How does a small helical protein grip a surface where greasy side chains lie interleaved with polar ones? That was the problem posed by this target, a Band 7 domain-containing protein from Protostomia, whose site mixed leucines and a tryptophan with serines and charged residues. All structures and binding outcomes here were computational estimates, and none was measured.

The target: MAITIPNSLVLTKDSVTVSVDAVVYYRVSNATVSIANVENAHHSTRLLAQTTLRNIMGQRPLHEILSERESISQHMKALLDEATDSWGINVERVEM

The 82-residue starting minibinder: SREEIKAELARLAGSAREYRELIGFVSRPARAYDRLEKELIRRGASRAEIRRARRYRRINERLVRTLKGELAEVERLMAALR

Predicted starting complex, target first:
Amino acid sequence: MAITIPNSLVLTKDSVTVSVDAVVYYRVSNATVSIANVENAHHSTRLLAQTTLRNIMGQRPLHEILSERESISQHMKALLDEATDSWGINVERVEM
Amino acid sequence: SREEIKAELARLAGSAREYRELIGFVSRPARAYDRLEKELIRRGASRAEIRRARRYRRINERLVRTLKGELAEVERLMAALR
Repeated sequence: MAITIPNSLVLTKDSVTVSVDAVVYYRVSNATVSIANVENAHHSTRLLAQTTLRNIMGQRPLHEILSERESISQHMKALLDEATDSWGINVERVEM
Repeated sequence: SREEIKAELARLAGSAREYRELIGFVSRPARAYDRLEKELIRRGASRAEIRRARRYRRINERLVRTLKGELAEVERLMAALR
């Protein structure tokens, strides 16, 4: 499954406003369905991805965002996957 | 300018709404895993089952705390612009 995070205006650590797109690829796991409602988990994963992207971008100066896209994507993937695992969602990849 | 301040307040209000929605959602699994952990301990379930429920509880509780901190910062910025 894929979630597109549309052109989000975010403020970098060095106070530059940038527009960032991201795509989050994830899969639903049946192992934890009894705790989380799958429909609500999709919506909440989208919201978490949006807020996580804004937070990660705000911790970095613009030049790091431009030069280290893959590292940032892996960091975002790890943060999202850790959080969403208990909701029955496994985040597989983040593309910026 | 007054127009720029108004636009920023609207953007911050949008962010605050998103944080509140997410806090509400994440609070549910935090409570659910808290109840599960307690029940598993009461029943004498395996250490592995108890540790898994505890880990999931802690992850969700930490996320709630982080989101509440981020919401509080948004609310502080909004107050400063008024």

The binder's second helix lay against target Ser44, Leu47, Leu48 and Trp87, and its third reached target residues 82 to 87. Each mutant carried a few swaps in the binder and was compared with the parent, the best design up to that point.

## Mutant 1

Basically, E21M with Y56T pushed predicted binding sharply downward. In the parent, Glu21 rested on target Leu47, while Tyr56 lay against target Asp85 and Ser86, hydrogen-bonding to the aspartate. Threonine may have been too short for that job, but the mutant had no reliable pose to inspect.

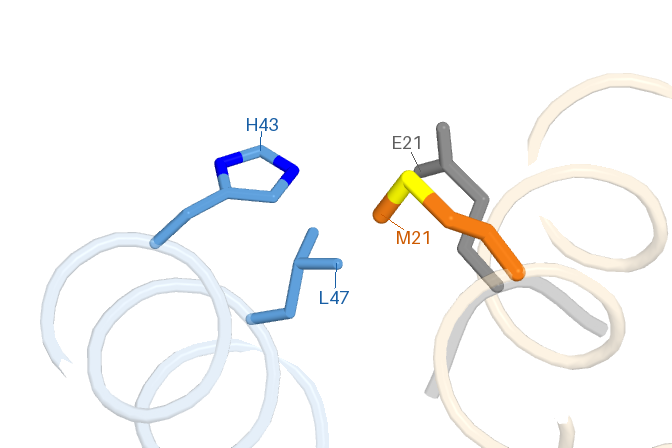
E21M overlaid on the parent's pose near target His43 and Leu47, with the old side chain gray, the new one orange and target residues blue. The close-ups each come from a single predicted structure, whose polar contacts are dashed; the text counts only contacts that most of the models share.

## Mutant 2

K6E, Y19L and Y56K made modelled binding much weaker. Binder Lys6 had made no steady contact, but the other swaps removed two rings from the interface, including Tyr19's against target Thr51. No convincing complex emerged.

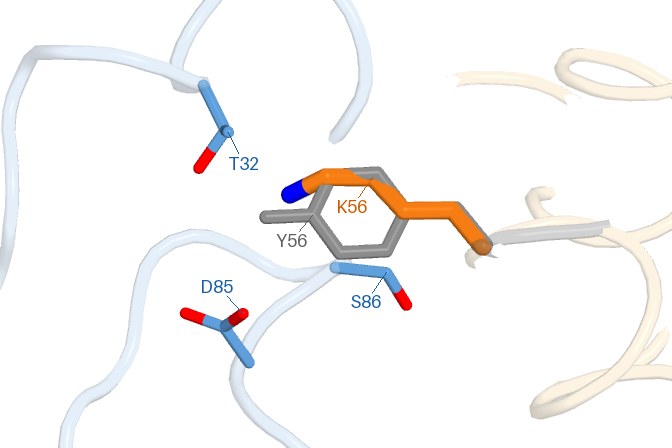
Y56K overlaid on the parent's pose beside target Thr32, Asp85 and Ser86.

## Mutant 3

The predicted consequence of Y56R, I59V and V74A was greatly weakened binding. Arginine might have paired with target Asp85, yet no dependable pose appeared. Valine also shortened the side chain touching target Glu82, while binder position 74 lay outside the interface.

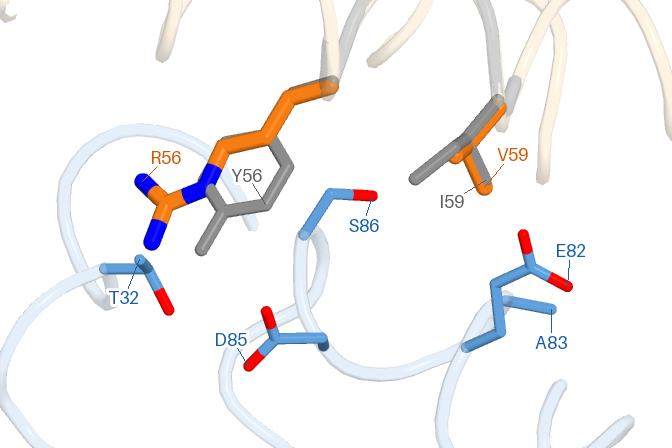
Y56R and I59V overlaid on the parent's pose near target Glu82, Asp85 and Ser86.

## Mutant 4

In terms of computed binding, S15K with N60D was a long step backward, leaving the pose uncertain. Binder Ser15 had only grazed target Arg54, but Asn60 had hydrogen-bonded to target Ser86 and Trp87. Aspartate keeps asparagine's shape while trading its donor group for a charge, a plausible cost here.

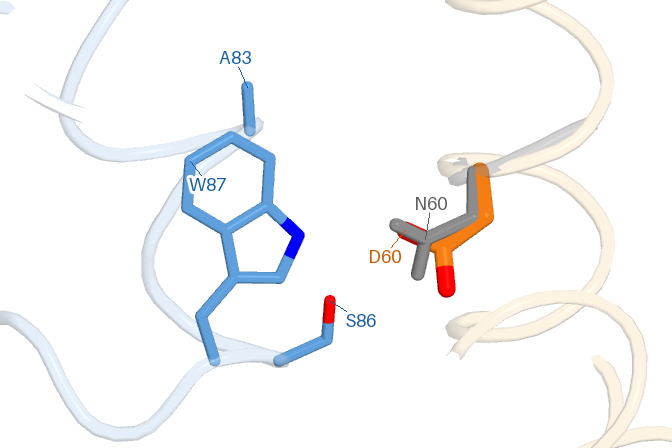
N60D overlaid on the parent's pose beside target Ala83, Ser86 and Trp87.

## Mutant 5

Modelling F25V, Y33G and L63K suggested far poorer binding. The original side chains had touched target Ser44, Ile35 and Ser86, and Leu48, respectively. Losing two rings and placing a charge by a leucine could each have hurt, and without a trustworthy pose they could not be told apart.

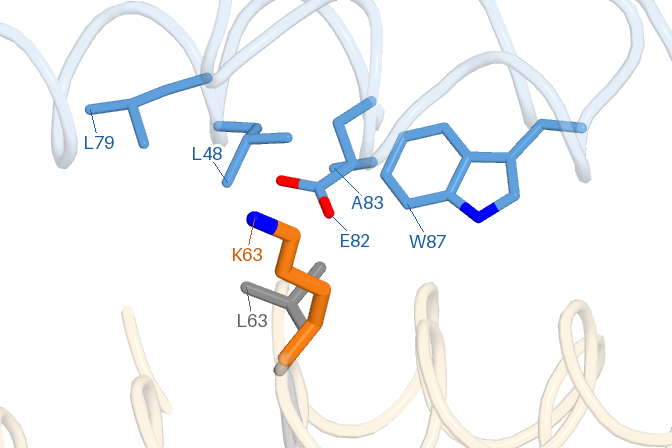
L63K overlaid on the parent's pose near target Leu48, Leu79 and Trp87.

## Mutant 6

It seemed that I5V with R11L left predicted affinity about where it was. The new leucine, on the first helix, reached Leu9 on a target strand, while binder position 5 stayed clear. That added contact brought no evident gain, and the parent remained.

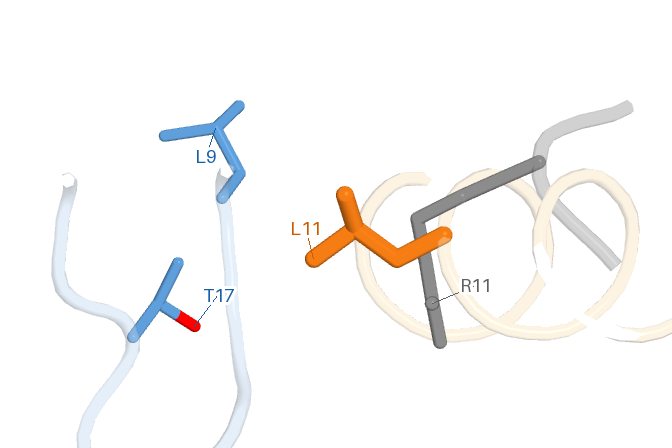
R11L beside target Leu9 and Thr17.

## Mutant 7

R17E and M78E pushed modelled binding downward. Neither position touched the target steadily, before or after. Elsewhere, binder Arg55 gained a salt bridge to target Glu82, but Glu18 lost its bridge to target Arg54, and Tyr19 and Glu21 lost their packing. The added negative charge may have acted indirectly.

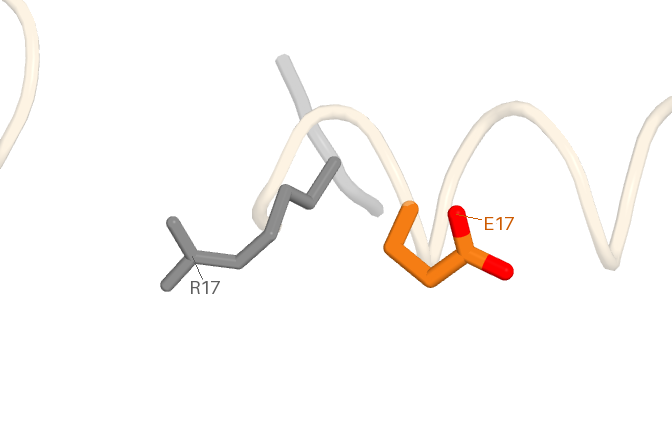
R17E, with no target residue near enough to draw.

## Mutant 8

P29Y with Y56H made predicted binding stronger. Binder Pro29 had touched only target Trp87. Tyrosine kept that contact, added target Ala36, and hydrogen-bonded to Ser44 and the Ala41 backbone, plausibly suiting this half-polar patch. Binder His56 retained target Ser86 but gave up Asp85, so that hydrogen bond was dispensable here. Both swaps entered the new parent.

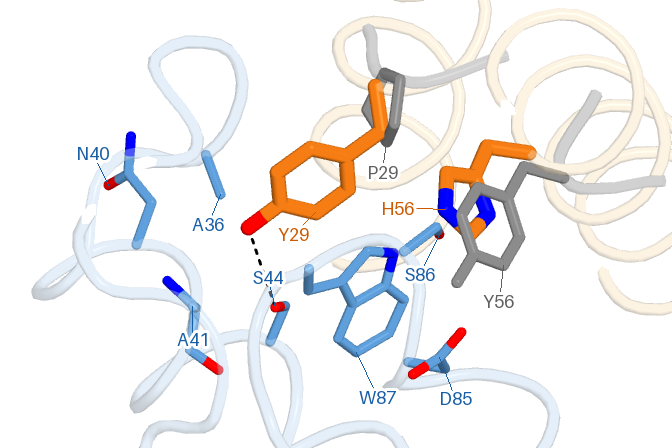
P29Y and Y56H among target Ala36, Ala41, Ser44, Asp85, Ser86 and Trp87.

## Mutant 9

The computed consequence of E18G and E21Q was weakened binding. Glycine lost the salt bridge to target Arg54 and most contact with Leu47, and it also tends to loosen helices. Glutamine kept the parent's hydrogen bond to target His43 but slipped off Leu47. The glutamates' carbon stems may have mattered alongside their charges.

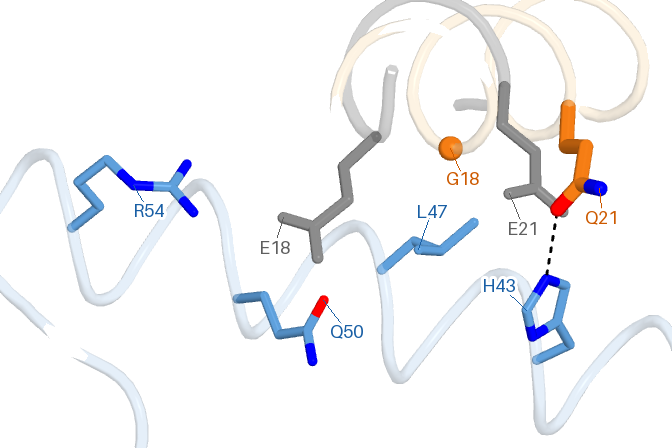
E21Q and E18G near target His43, Leu47 and Arg54.

## Mutant 10

For predicted binding, R11K with A32I was neither a gain nor a loss. Lysine dropped the faint contacts with target Leu9 and Leu11, and the bulkier isoleucine touched target Ile35 less than alanine had. Binder Tyr29 picked up target Val33, perhaps compensating. Neither swap was kept.

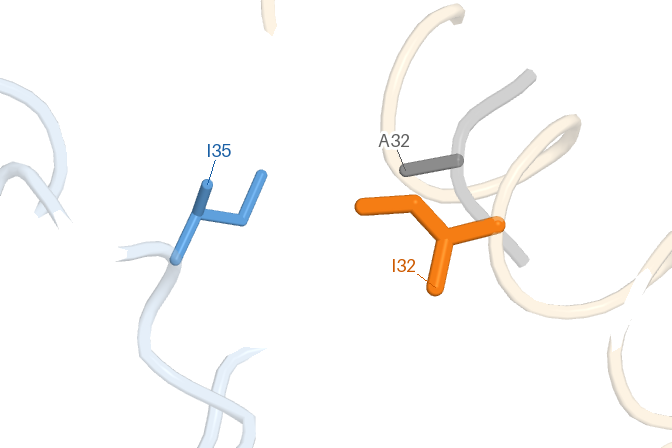
A32I beside target Ile35.

## Mutant 11

Modelling E18F, Y19G and N60Y suggested much poorer binding, with no credible pose. The swaps removed the binder's salt-bridge partner for target Arg54, its ring against Thr51, and its small amide beside Ser86 and Trp87. Any of these could have contributed.

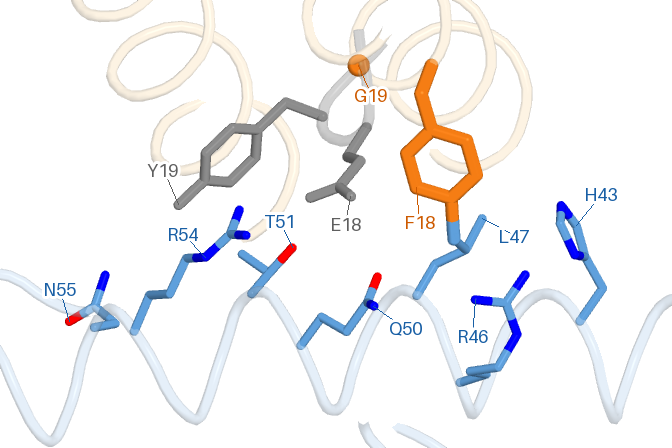
E18F and Y19G near target Leu47, Thr51 and Arg54.

## Mutant 12

L22V, Y29F and L63I appeared to leave computed affinity lower. Valine kept target Ser44 and Leu47 but fell short of Leu48. Phenylalanine, lacking a hydroxyl, lost both hydrogen bonds and lay against target Val33, Ile35, Ser86 and Trp87. Isoleucine held target Leu48 but traded Trp87 for Ala83. Modest swaps had thus rearranged the central packing.

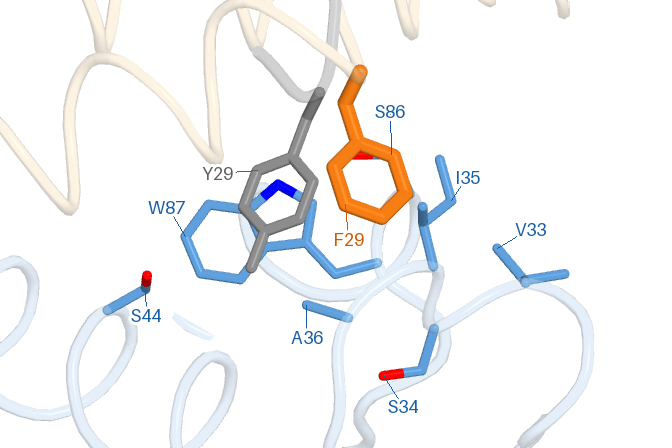
Y29F among target Val33, Ile35, Ser44, Ser86 and Trp87.

## Mutant 13

Basically, E18D, Y19K and L22N drove predicted binding far downward. The shorter aspartate no longer bridged to target Arg54, lysine left Thr51, and asparagine kept only Leu47 of leucine's three partners. A polar amide probably made a poor neighbour for the target's paired leucines.

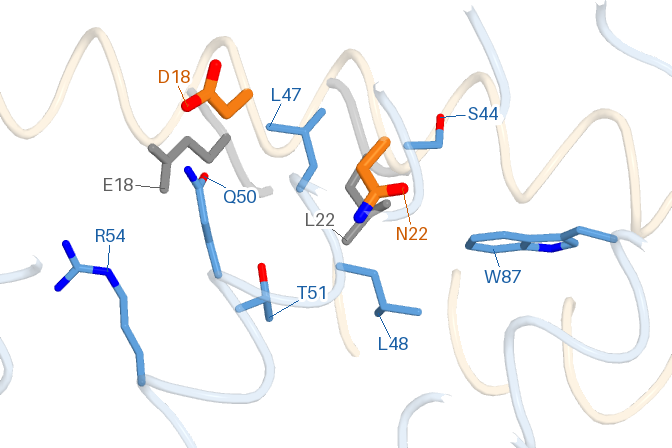
L22N and E18D near target Ser44, Leu47, Leu48 and Arg54.

## Mutant 14

L22I, F25S and R62F made modelled binding much weaker. Isoleucine preserved leucine's partners, and binder position 62 made no steady contact either way. The parent's Phe25, however, had covered target Asn40, His43, Ser44 and Leu47, whereas serine offered just a hydrogen bond to Ser44. That lost coverage was the likeliest cause.

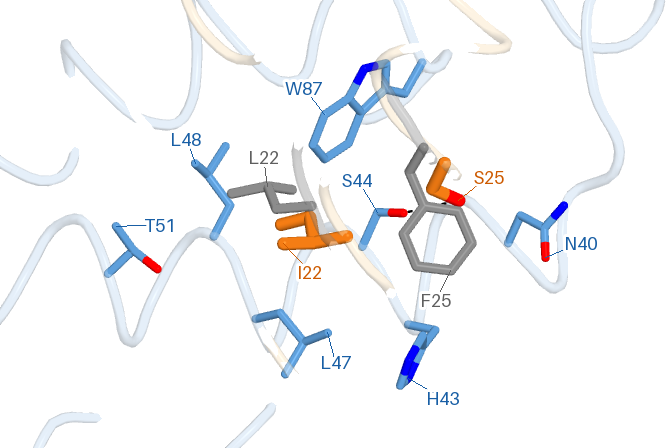
L22I and F25S facing target Asn40, His43, Ser44, Leu47 and Leu48.

## Mutant 15

The expected consequence of F25H, V26L and A32Q was severely weakened binding. Histidine touched target Asn40 and hydrogen-bonded to Ser44, but lost His43 and Leu47. Leucine stayed on target Trp87, while glutamine left Ile35. A smaller, polar ring seemed an inadequate substitute, though it was never tried alone.

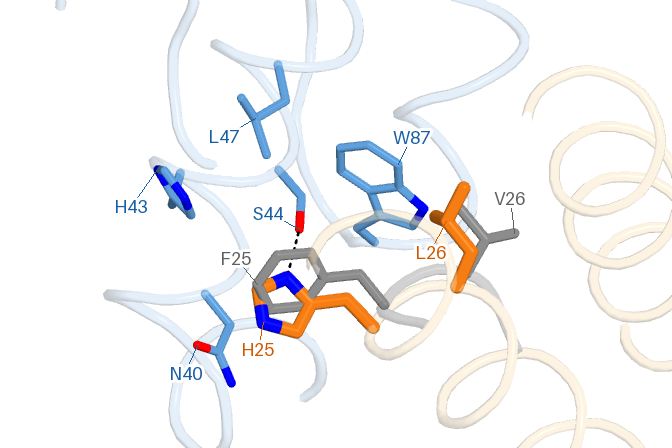
F25H and V26L near target Asn40, Ser44, Leu47 and Trp87.

## Mutant 16

In predicted binding, E21K with F25T was a large step backward. Lysine lost target His43 and Leu47, threonine merely brushed Ser44, and binder Ala32 came away from target Ile35. Again, a smaller residue at position 25 left much of its patch uncovered.

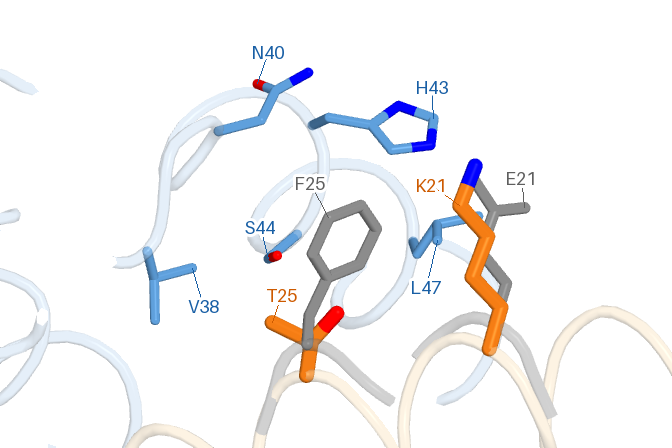
F25T and E21K near target Asn40, His43, Ser44 and Leu47.

## Mutant 17

Modelling R11L with T66K suggested better binding. Leucine again met target Leu9, lysine grazed target Leu79, and binder Glu70 reached target Asn55. Since R11L had brought no gain alongside I5V, the benefit may have depended on its company, and the contacts did not settle how. Both swaps passed into the new parent.

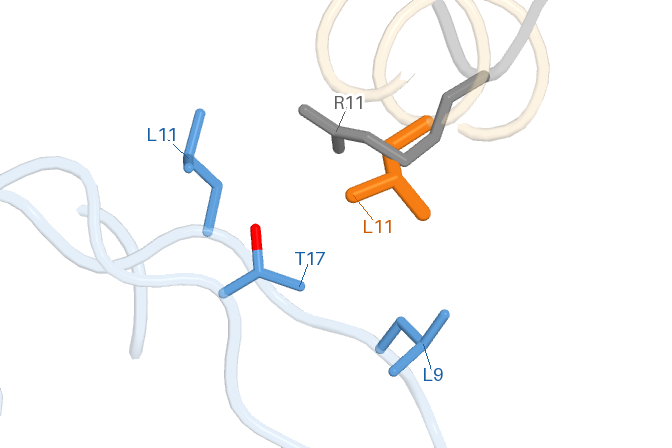
R11L beside target Leu9, Leu11 and Thr17.

## Mutant 18

It seemed that L12M, A13P and G14L left predicted affinity higher. This binder loop had made no steady contact. Now Pro13 lay against target Gln50, Thr51 and Arg54, with a backbone hydrogen bond to Gln50. Binder Leu14 covered target Leu47, Gln50 and Thr51, while Met12 brushed Arg54. The pose shifted and binder Glu18 lost its salt bridge, but the new packing apparently outweighed that. All three swaps were kept.

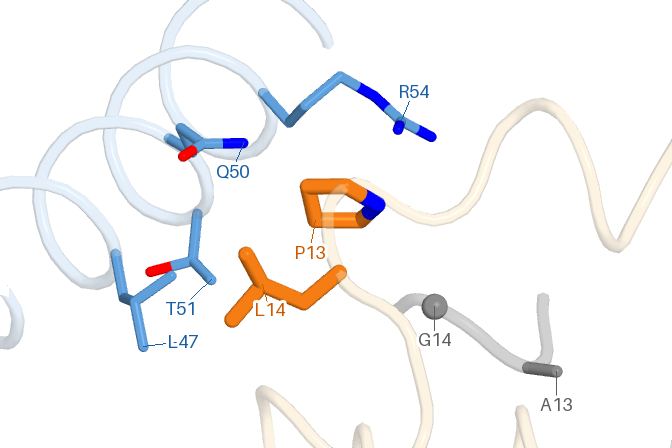
A13P and G14L against target Leu47, Gln50, Thr51 and Arg54, with the old binder overlaid on the new pose.

## The overall best

That last mutant was the best design, with a confident modelled interface and far better predicted binding than the start. It carried R11L, L12M, A13P, G14L, P29Y, Y56H and T66K.

Its sequence: SREEIKAELALMPLSAREYRELIGFVSRYARAYDRLEKELIRRGASRAEIRRARRHRRINERLVRKLKGELAEVERLMAALR

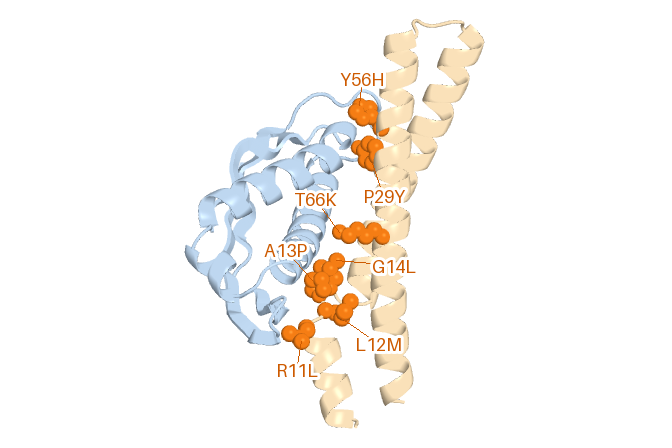
The whole final complex, with the target pale blue, the binder pale orange and changed side chains as orange spheres.

## What the target wanted

The predictions favored a broad nonpolar core: binder Leu22 against target Leu47 and Leu48, Leu63 against Leu48, and Phe25, Val26 and Tyr29 around Trp87. Tyr29's early hydrogen bonds were absent from the final pose, so its ring was the more lasting feature. They also favored extending that surface, with binder Leu11 on the target strand and Pro13 and Leu14 beside Tyr19 at target Thr51.

Around this core, the favored design placed binder Asn60's neutral amide at target Ser86 and Trp87, the rings of Tyr33 and His56 at Ser86, and the glutamates at 18 and 21 by Leu47 and His43, respectively.

The models disfavored shrinking Phe25, making positions 22 or 63 polar, replacing Tyr19 or Asn60, and putting threonine, lysine or arginine at 56. Because swaps always came in groups, each of these preferences remained an inference.